# Stepwise mutation of a 90-residue minibinder against a YolD-like family protein

The target was the YolD-like family protein from *Ammoniphilus oxalaticus*, possibly one domain of it. The binder was a three-helix minibinder.

Target sequence: MIKDRGNIKWTSMMLAEHRGLLQQLEESARDVNPPVKSAEELAELAEQAAWALEQRRIVTISYWQNKRKQTTSGLIKQIDRRTQALMIVTECGGVSWIAAKTIFSFE

Starting binder sequence: SDDDDDDDDDEAIFLVMLAFYINAVDNIKQQLKDKKKKSIFSKILDIIKDIGKEIIKEIKEKDGDKDDIREIRKDKIEEFKNIIKLVQNQ

Predicted structure:
Amino acid sequence: MIKDRGNIKWTSMMLAEHRGLLQQLEESARDVNPPVKSAEELAELAEQAAWALEQRRIVTISYWQNKRKQTTSGLIKQIDRRTQALMIVTECGGVSWIAAKTIFSFE
Amino acid sequence: SDDDDDDDDDEAIFLVMLAFYINAVDNIKQQLKDKKKKSIFSKILDIIKDIGKEIIKEIKEKDGDKDDIREIRKDKIEEFKNIIKLVQNQ
Repeated sequence: MIKDRGNIKWTSMMLAEHRGLLQQLEESARDVNPPVKSAEELAELAEQAAWALEQRRIVTISYWQNKRKQTTSGLIKQIDRRTQALMIVTECGGVSWIAAKTIFSFE
Repeated sequence: SDDDDDDDDDEAIFLVMLAFYINAVDNIKQQLKDKKKKSIFSKILDIIKDIGKEIIKEIKEKDGDKDDIREIRKDKIEEFKNIIKLVQNQ
């Protein structure tokens, strides 16, 4: 198993090596068709989730599960690093795990 | 019950933000049909994950230094936003 983590550690902050990879991505993107939220929408979701956790605010989360739109309200407590699912604790004390990729909005 | 307001929050806050960026790239990769583009996205994903691991390690090394941790988080999150913006504008 080959690892190159030492070559890309903190130098990634300046992105010299990553700029080459990202430029290669740009050149190949002419054929890409990603049906995803815009970078701005994703950044807003990420910041809203982080802010809600930091501020300990109850948020209403709208997300897709089993081909249905659902909502859950609660505190964001933790994240499962393997599944990237947020641990939501409701006012009733129940726990819901919501995958970050399924989330559309926070209120 | 526990009194873990700030210590666990710093790592959790970063991991929550990181999860959205990781999932965004991974979702695009999984929907790609072109193996060459899929490979490029895999390398981008690895870079994001490696940066995330180094940031988590640094957060733990700064143990108790909330101002340094907040600055590290802020800087790296902006870097991730720019990477995602580039990836998604493809």

All structures here were modelled, and every effect on binding is a computed interface estimate, with nothing measured at the bench.

In the starting model, helix 1 of the binder lay against a mostly nonpolar surface of the target. This was built from one helix (L45, A46, A49, A50, L53), strand residues I79 and L86, and F106 near the C-terminus. Helix 2 leaned on the target's L21 and L25. Charged side chains lined the edges, with binder D9 facing the target's R56 and binder R73 facing its E54. Each step below was compared with the best design so far, called the reference.

## Step 1: Q31A/E58R

This step combined Q31A on helix 1 with E58R on helix 2. In the Q31A/E58R variant, the predicted interaction with the target was greatly weakened, and the reference was kept. Q31 had no steady partner on the target and E58 only grazed W10. The variant could not be placed reliably, and the old contacts do not explain so large a loss.

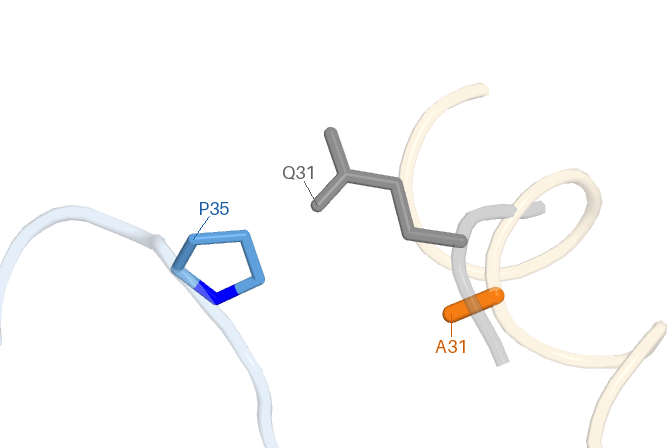
Q31A laid onto the earlier design's pose, with the old side chain gray, the new one orange and the target's P35 blue. Dashes in these pictures mark polar contacts in a single prediction; the description keeps to bonds found in a majority of the models.

## Step 2: I13L/E79F

The mutations were I13L on helix 1 and E79F on helix 3. I13L/E79F likely makes the binder a much looser one than the reference, by prediction, so the reference stood. I13 had packed against the target's A50, L53 and E54, while E79 had no steady contact. Leucine is as nonpolar as isoleucine but differently branched, which may have fitted less well. The new contacts could not be modelled with confidence, and the effect of E79F cannot be separated.

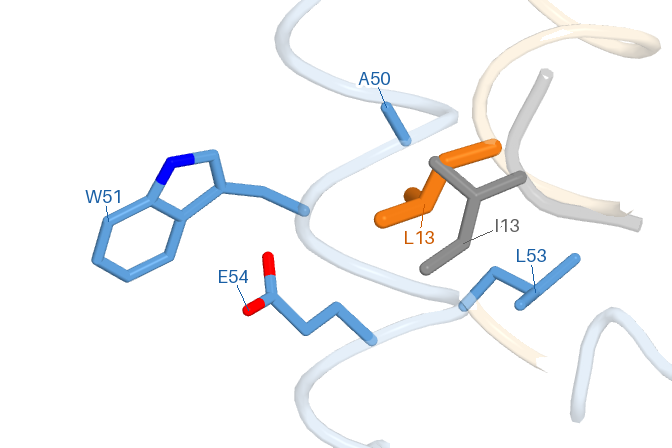
I13L, with the target's A50, W51, L53 and E54.

## Step 3: F20W/L86K

F20W fell on helix 1 and L86K on helix 3. As long as F20W/L86K is included, the binder is predicted to underperform the reference, which was therefore retained. F20 had filled a nonpolar pocket formed by the target's L45, A46, A49, L86, A100, I103 and F106, and the binder's own L86 had rested on the target's L22. A bulkier ring in the pocket and a charge against a leucine both seem unfavorable, but the model gave no dependable view of either.

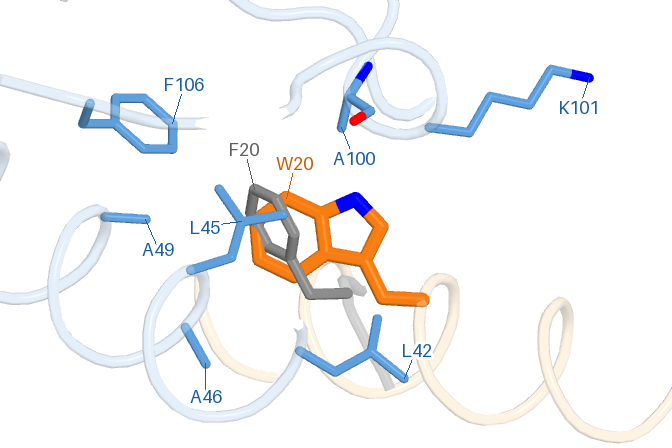
F20W, with the target's L42, L45, A46, A49, A100, K101 and F106.

## Step 4: I47M/E79A

I47M, on helix 2, was joined with E79A, on helix 3. What was modelled in this case was I47M/E79A, and it appeared to impair predicted binding to the target. The reference did not change. I47 had packed on the target's L21, whereas E79 had no steady partner. Methionine is also nonpolar, so polarity does not account for the loss, and the variant's own contacts remained uncertain.

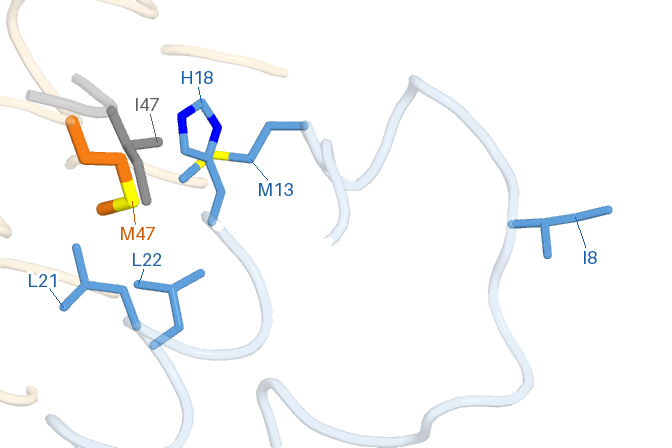
I47M, with the target's I8, M13, H18, L21 and L22.

## Step 5: D7F/N23I

D7F changed the loop before helix 1, and N23I changed helix 1 itself. In comparison to the reference, the binder carrying D7F/N23I showed a predicted gain in affinity for the target, and it became the new reference. N23 had touched only the target's K101; I23 packed on L42, A100 and K101. Replacing a polar amide with a nonpolar side chain probably suited this patch. F7 found no steady contact. Nearby, A24 gained A39, F20 lost A49 and I103, and K85 lost its salt bridge with E40.

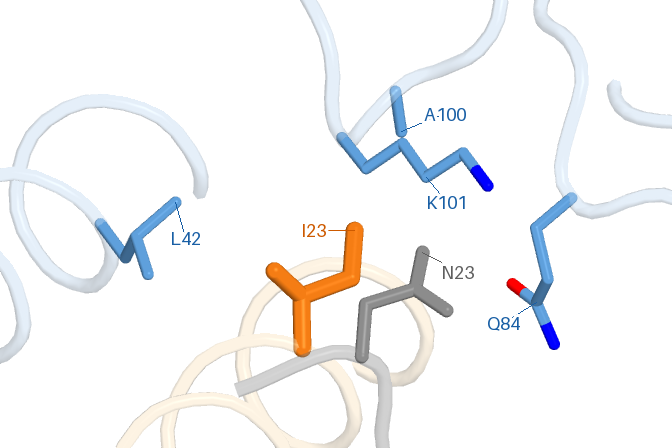
N23I, with the target's L42, Q84, A100 and K101.

## Step 6: N27H/D34T

Here N27H, on helix 1, was paired with D34T, in the loop after it. In the N27H/D34T variant, the predicted interaction with the target was severely weakened, leaving the reference in place. N27 had packed on the target's V36, and D34 had touched nothing steadily. Histidine's larger ring may have been hard to fit beside V36, though no trustworthy placement was obtained and D34T may have contributed.

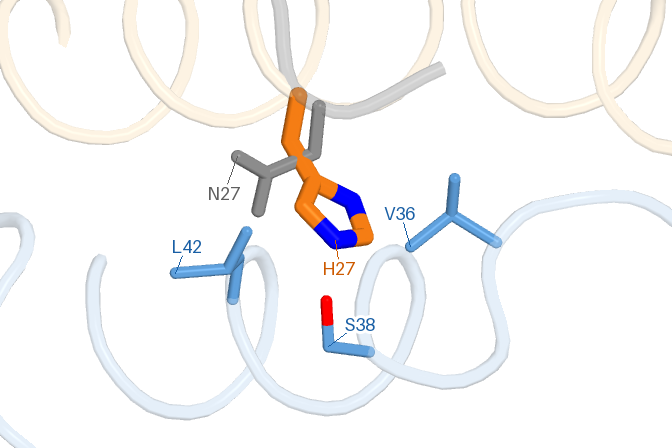
N27H laid onto the earlier design's pose, with the target's V36, S38 and L42.

## Step 7: I51L/K76H

The pair comprised I51L on helix 2 and K76H on helix 3. I51L/K76H likely makes the binder neither tighter nor looser than the reference, by prediction, and it was not carried forward. I51 had brushed the target's H18, while L51 packed on M14. K76 had brushed T11, while H76 packed on W10, perhaps helped by ring-to-ring contact. These modest gains at the edge did not translate into stronger predicted binding.

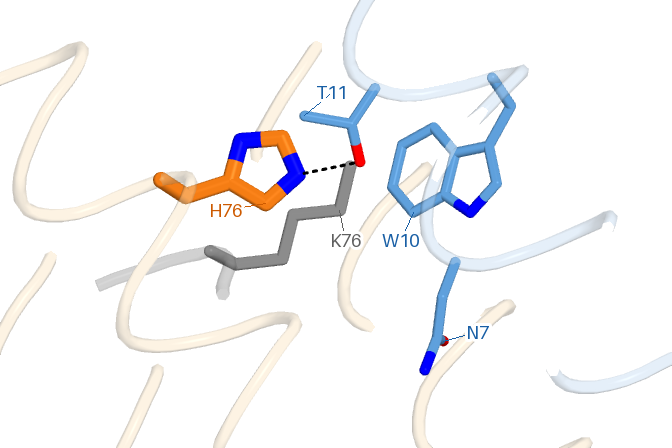
K76H, with the target's N7, W10 and T11.

## Step 8: D2E/F20W

D2E altered the N-terminal tail, and F20W was tested again on helix 1, this time in the newer reference. As long as D2E/F20W is included, the binder is predicted to fall far short of the reference, which was kept. F20 now packed on the target's L42, L45, A46, A100 and F106. D2 had no steady contact, and D2E preserved its charge. Tryptophan's extra bulk is the likelier problem, although the variant's placement was unreliable.

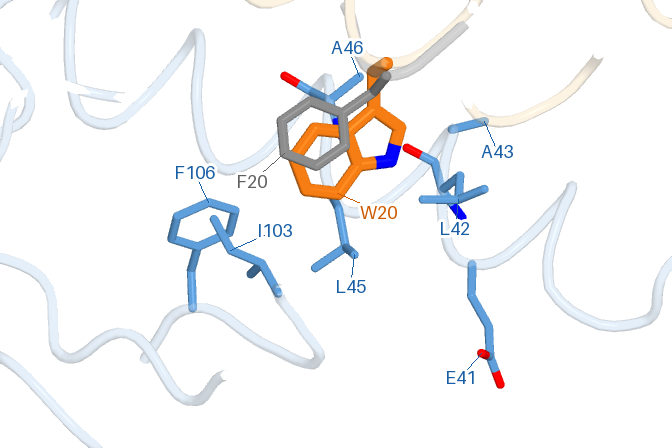
F20W laid onto the earlier design's pose, with the target's E41, L42, A43, L45, A46, I103 and F106.

## Step 9: Q31E/K76L

Q31E was placed on helix 1 and K76L on helix 3. What was modelled in this case was Q31E/K76L, and it appeared to impair predicted binding to the target; the reference remained. Q31 had grazed the target's P34 and V36, and E31 packed on P35, where an acid has no charge partner. L76 lost the light touch on T11. The whole binder shifted: V16 gained L53, D50 gained M14 and E58 gained N7, but M17 lost A46 and E47, and Y21 lost A43. That shift blurs any single cause.

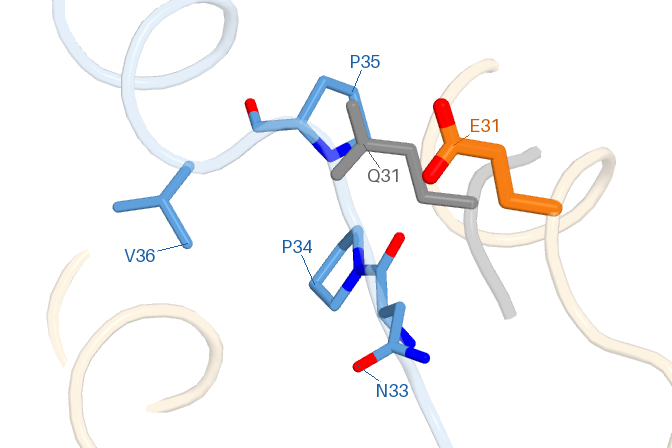
Q31E, with the target's N33, P34, P35 and V36.

## Step 10: L15F/F20L

Both mutations, L15F and F20L, lay on helix 1. In comparison to the reference, the binder carrying L15F/F20L showed a large predicted loss of affinity for the target, so it was set aside. L15 had packed on the target's I79 and R81, and F20 on L42, L45, A46, A100 and F106. Leucine probably fills the F20 pocket less completely and lacks the aromatic ring. No secure placement emerged, and the two changes cannot be told apart.

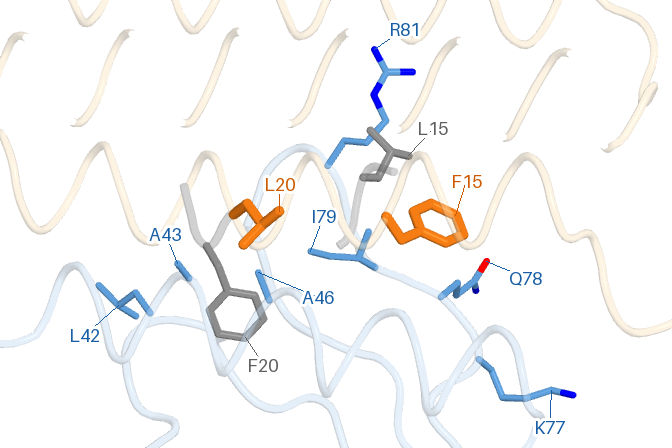
F20L and L15F laid onto the earlier design's pose, with the target's L42, A43, A46, K77, Q78, I79 and R81.

## Step 11: D2S/I55T

D2S sat in the N-terminal tail and I55T on helix 2. In the D2S/I55T variant, the predicted interaction with the target was greatly strengthened, and this design became the reference. Neither position had a steady contact with the target before or after the change. The contacts therefore offer no explanation.

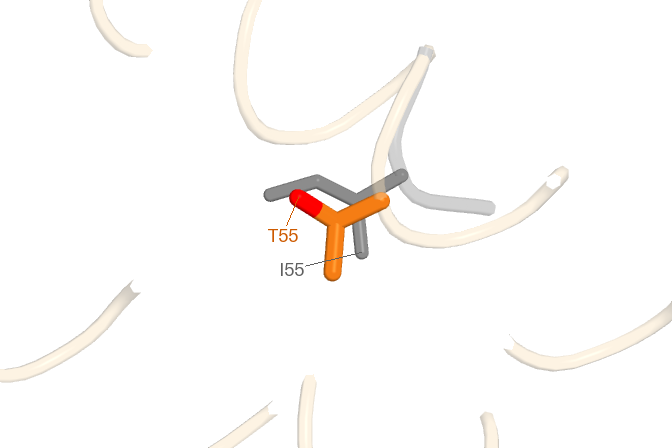
I55T, with no target residue close enough to be drawn.

## Step 12: A12N/I13S

A12N and I13S were neighbors on helix 1. A12N/I13S likely makes the binder looser than the reference, by prediction, and the reference was unchanged. A12 had packed on the target's L53; N12 kept that contact, added Q78 and formed a side-chain hydrogen bond to the backbone of K77. I13 had packed on A50, L53 and E54, but S13 kept only E54, with a hydrogen bond. Elsewhere, V16 gained L86, while L15 lost I79 and R70 lost its salt bridge with E54. The new polar contacts probably did not repay the lost nonpolar packing.

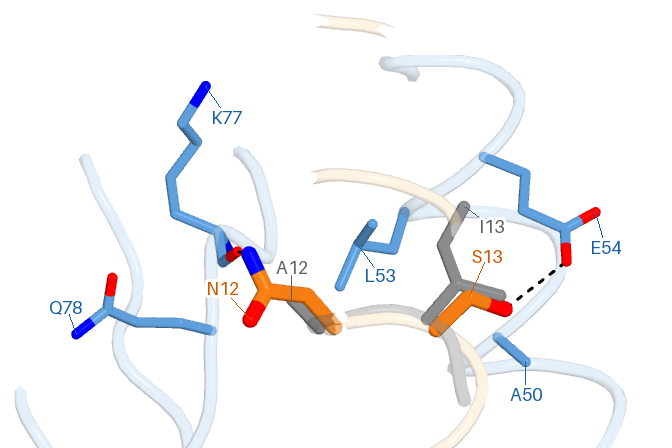
I13S and A12N, with the target's A50, L53, E54, K77 and Q78.

## Step 13: A24S/I77F

A24S was on helix 1 and I77F on helix 3. As long as A24S/I77F is included, the binder is predicted to underperform the reference by a wide margin, and it was not adopted. A24 had packed on the target's A39 and L42; S24 kept only L42. The binder's I77 had skimmed E47, and F77 had no steady contact. Serine's added polarity may suit this nonpolar spot poorly, but the small change in contacts hardly accounts for the size of the loss.

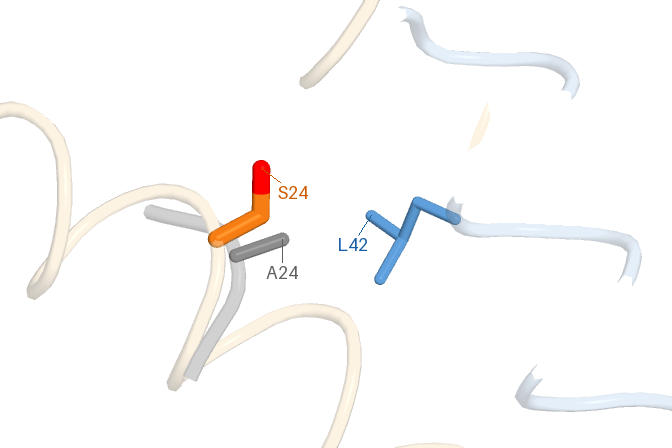
A24S, with the old binder laid onto the new pose and the target's L42 shown.

## Step 14: D9Y/Q31Y

Tyrosine was introduced twice on helix 1, as D9Y and Q31Y. What was modelled in this case was D9Y/Q31Y, and it appeared to leave predicted binding to the target essentially unaffected, so the reference stayed. D9 had packed on the target's L53 and bridged to R56. Y9 packed on both and hydrogen-bonded to K77, which may have offset the lost salt bridge. Y31 lost a faint touch on V36. The binder also shifted, with F7 gaining K77 and V16 gaining L53 and L86.

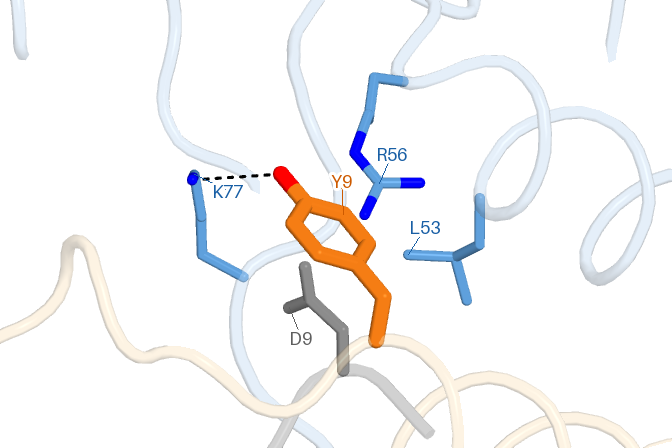
D9Y, with the target's L53, R56 and K77.

## Step 15: Q31R/I84W

Q31R was on helix 1 and I84W on helix 3. In comparison to the reference, the binder carrying Q31R/I84W showed a large predicted loss of affinity for the target, and the reference held. Q31 had only skimmed the target's V36, and I84 its A39. Tryptophan may be too bulky beside A39, but the variant lacked a clear placement and either mutation could be responsible.

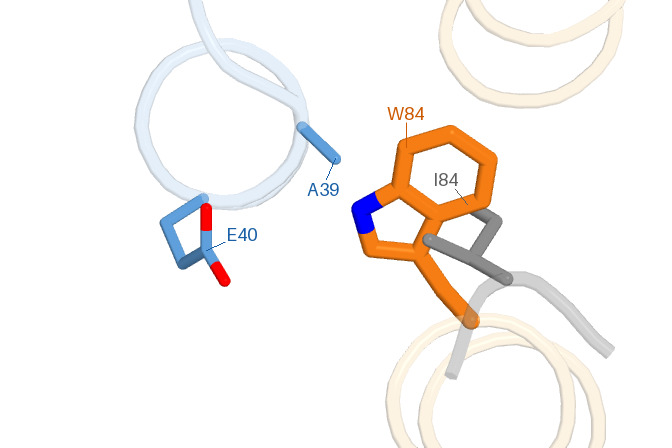
I84W laid onto the earlier design's pose, with the target's A39 and E40.

## Step 16: D8S/V16L

D8S lay just before helix 1 and V16L within it. In the D8S/V16L variant, the predicted interaction with the target was much weakened, and the reference was retained. V16 had packed on the target's I79, while L16 reached A49, I79, L86 and F106. D8 had brushed Q78, a touch S8 lost. The binder shifted, and F7 gained I79. More nonpolar contact accompanied a worse prediction, which the contacts leave unexplained.

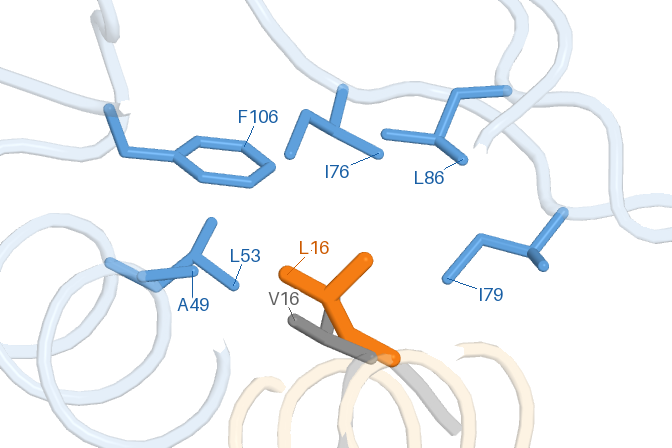
V16L, with the old binder laid onto the new pose and the target's A49, L53, I76, I79, L86 and F106 shown.

## Step 17: D5E/L18E

D5E was in the N-terminal tail and L18E on helix 1. D5E/L18E likely makes the binder a tighter one than the reference, by prediction, and it was taken forward as the new reference. L18 had no steady contact, whereas E18 formed a salt bridge with the target's R81, a plausible source of the gain. V16 also gained L86. Position 5 kept its negative charge and still had no steady partner.

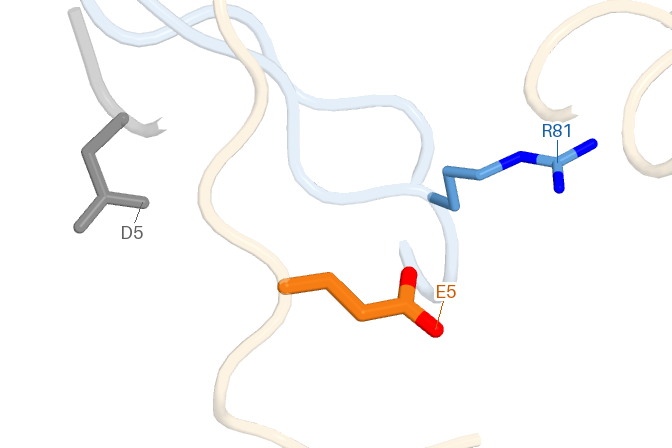
D5E, with the old binder laid onto the new pose and the target's R81 shown.

## Final design

The design from step 17 was the overall best, predicted to bind far better than the starting one. It carried D2S, D5E, D7F, L18E, N23I and I55T.

Final binder sequence: SSDDEDFDDDEAIFLVMEAFYIIAVDNIKQQLKDKKKKSIFSKILDIIKDIGKETIKEIKEKDGDKDDIREIRKDKIEEFKNIIKLVQNQ

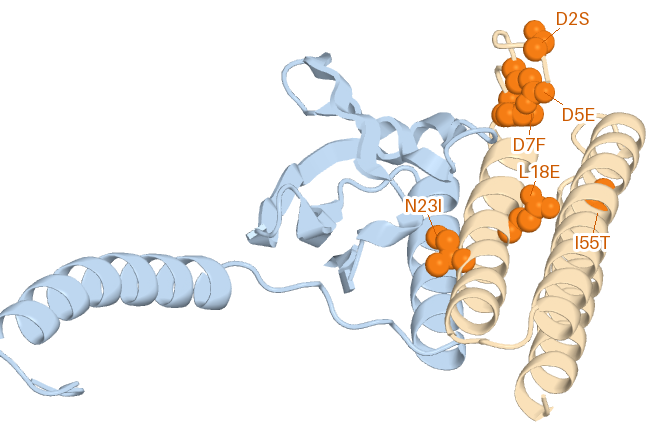
The whole final complex, with the target pale blue, the binder pale orange and the side chains that differ from the start as orange spheres.

## What this target wants from a binder

The predictions favor a binder whose first helix carries the interface. At its center, F20 fills the pocket made by the target's L42, L45, A46, A100 and F106. Tryptophan there accompanied losses twice and leucine once, always alongside another mutation, so phenylalanine is the safest choice.

Around it, the predictions favor nonpolar side chains of limited size. I13 packs on A50, L53 and E54, and neither leucine nor serine improved on it. V16 meets I79 and L86, and L15 meets I79 and R81. I23 suits L42, A100 and K101 better than asparagine appeared to, though D7F arrived in the same step. F7 ultimately packed on I79 and R81. Near A39, L42 and V36, small A24 and modest N27 look preferable to the serine and histidine tried, with the same caution about paired changes.

At the rim, charge should complement charge: E18 with the target's R81, D9 with R56, and R70 and R73 with E54. Tyrosine at position 9 appeared tolerable.

The things to avoid are excess bulk in the F20 pocket, polar groups in place of nonpolar packing, and the assumption that more contacts mean stronger binding. Position 31 also calls for restraint, since none of its four replacements brought a predicted gain. The large gain with D2S/I55T, away from the interface, remains unexplained and offers no contact rule to copy.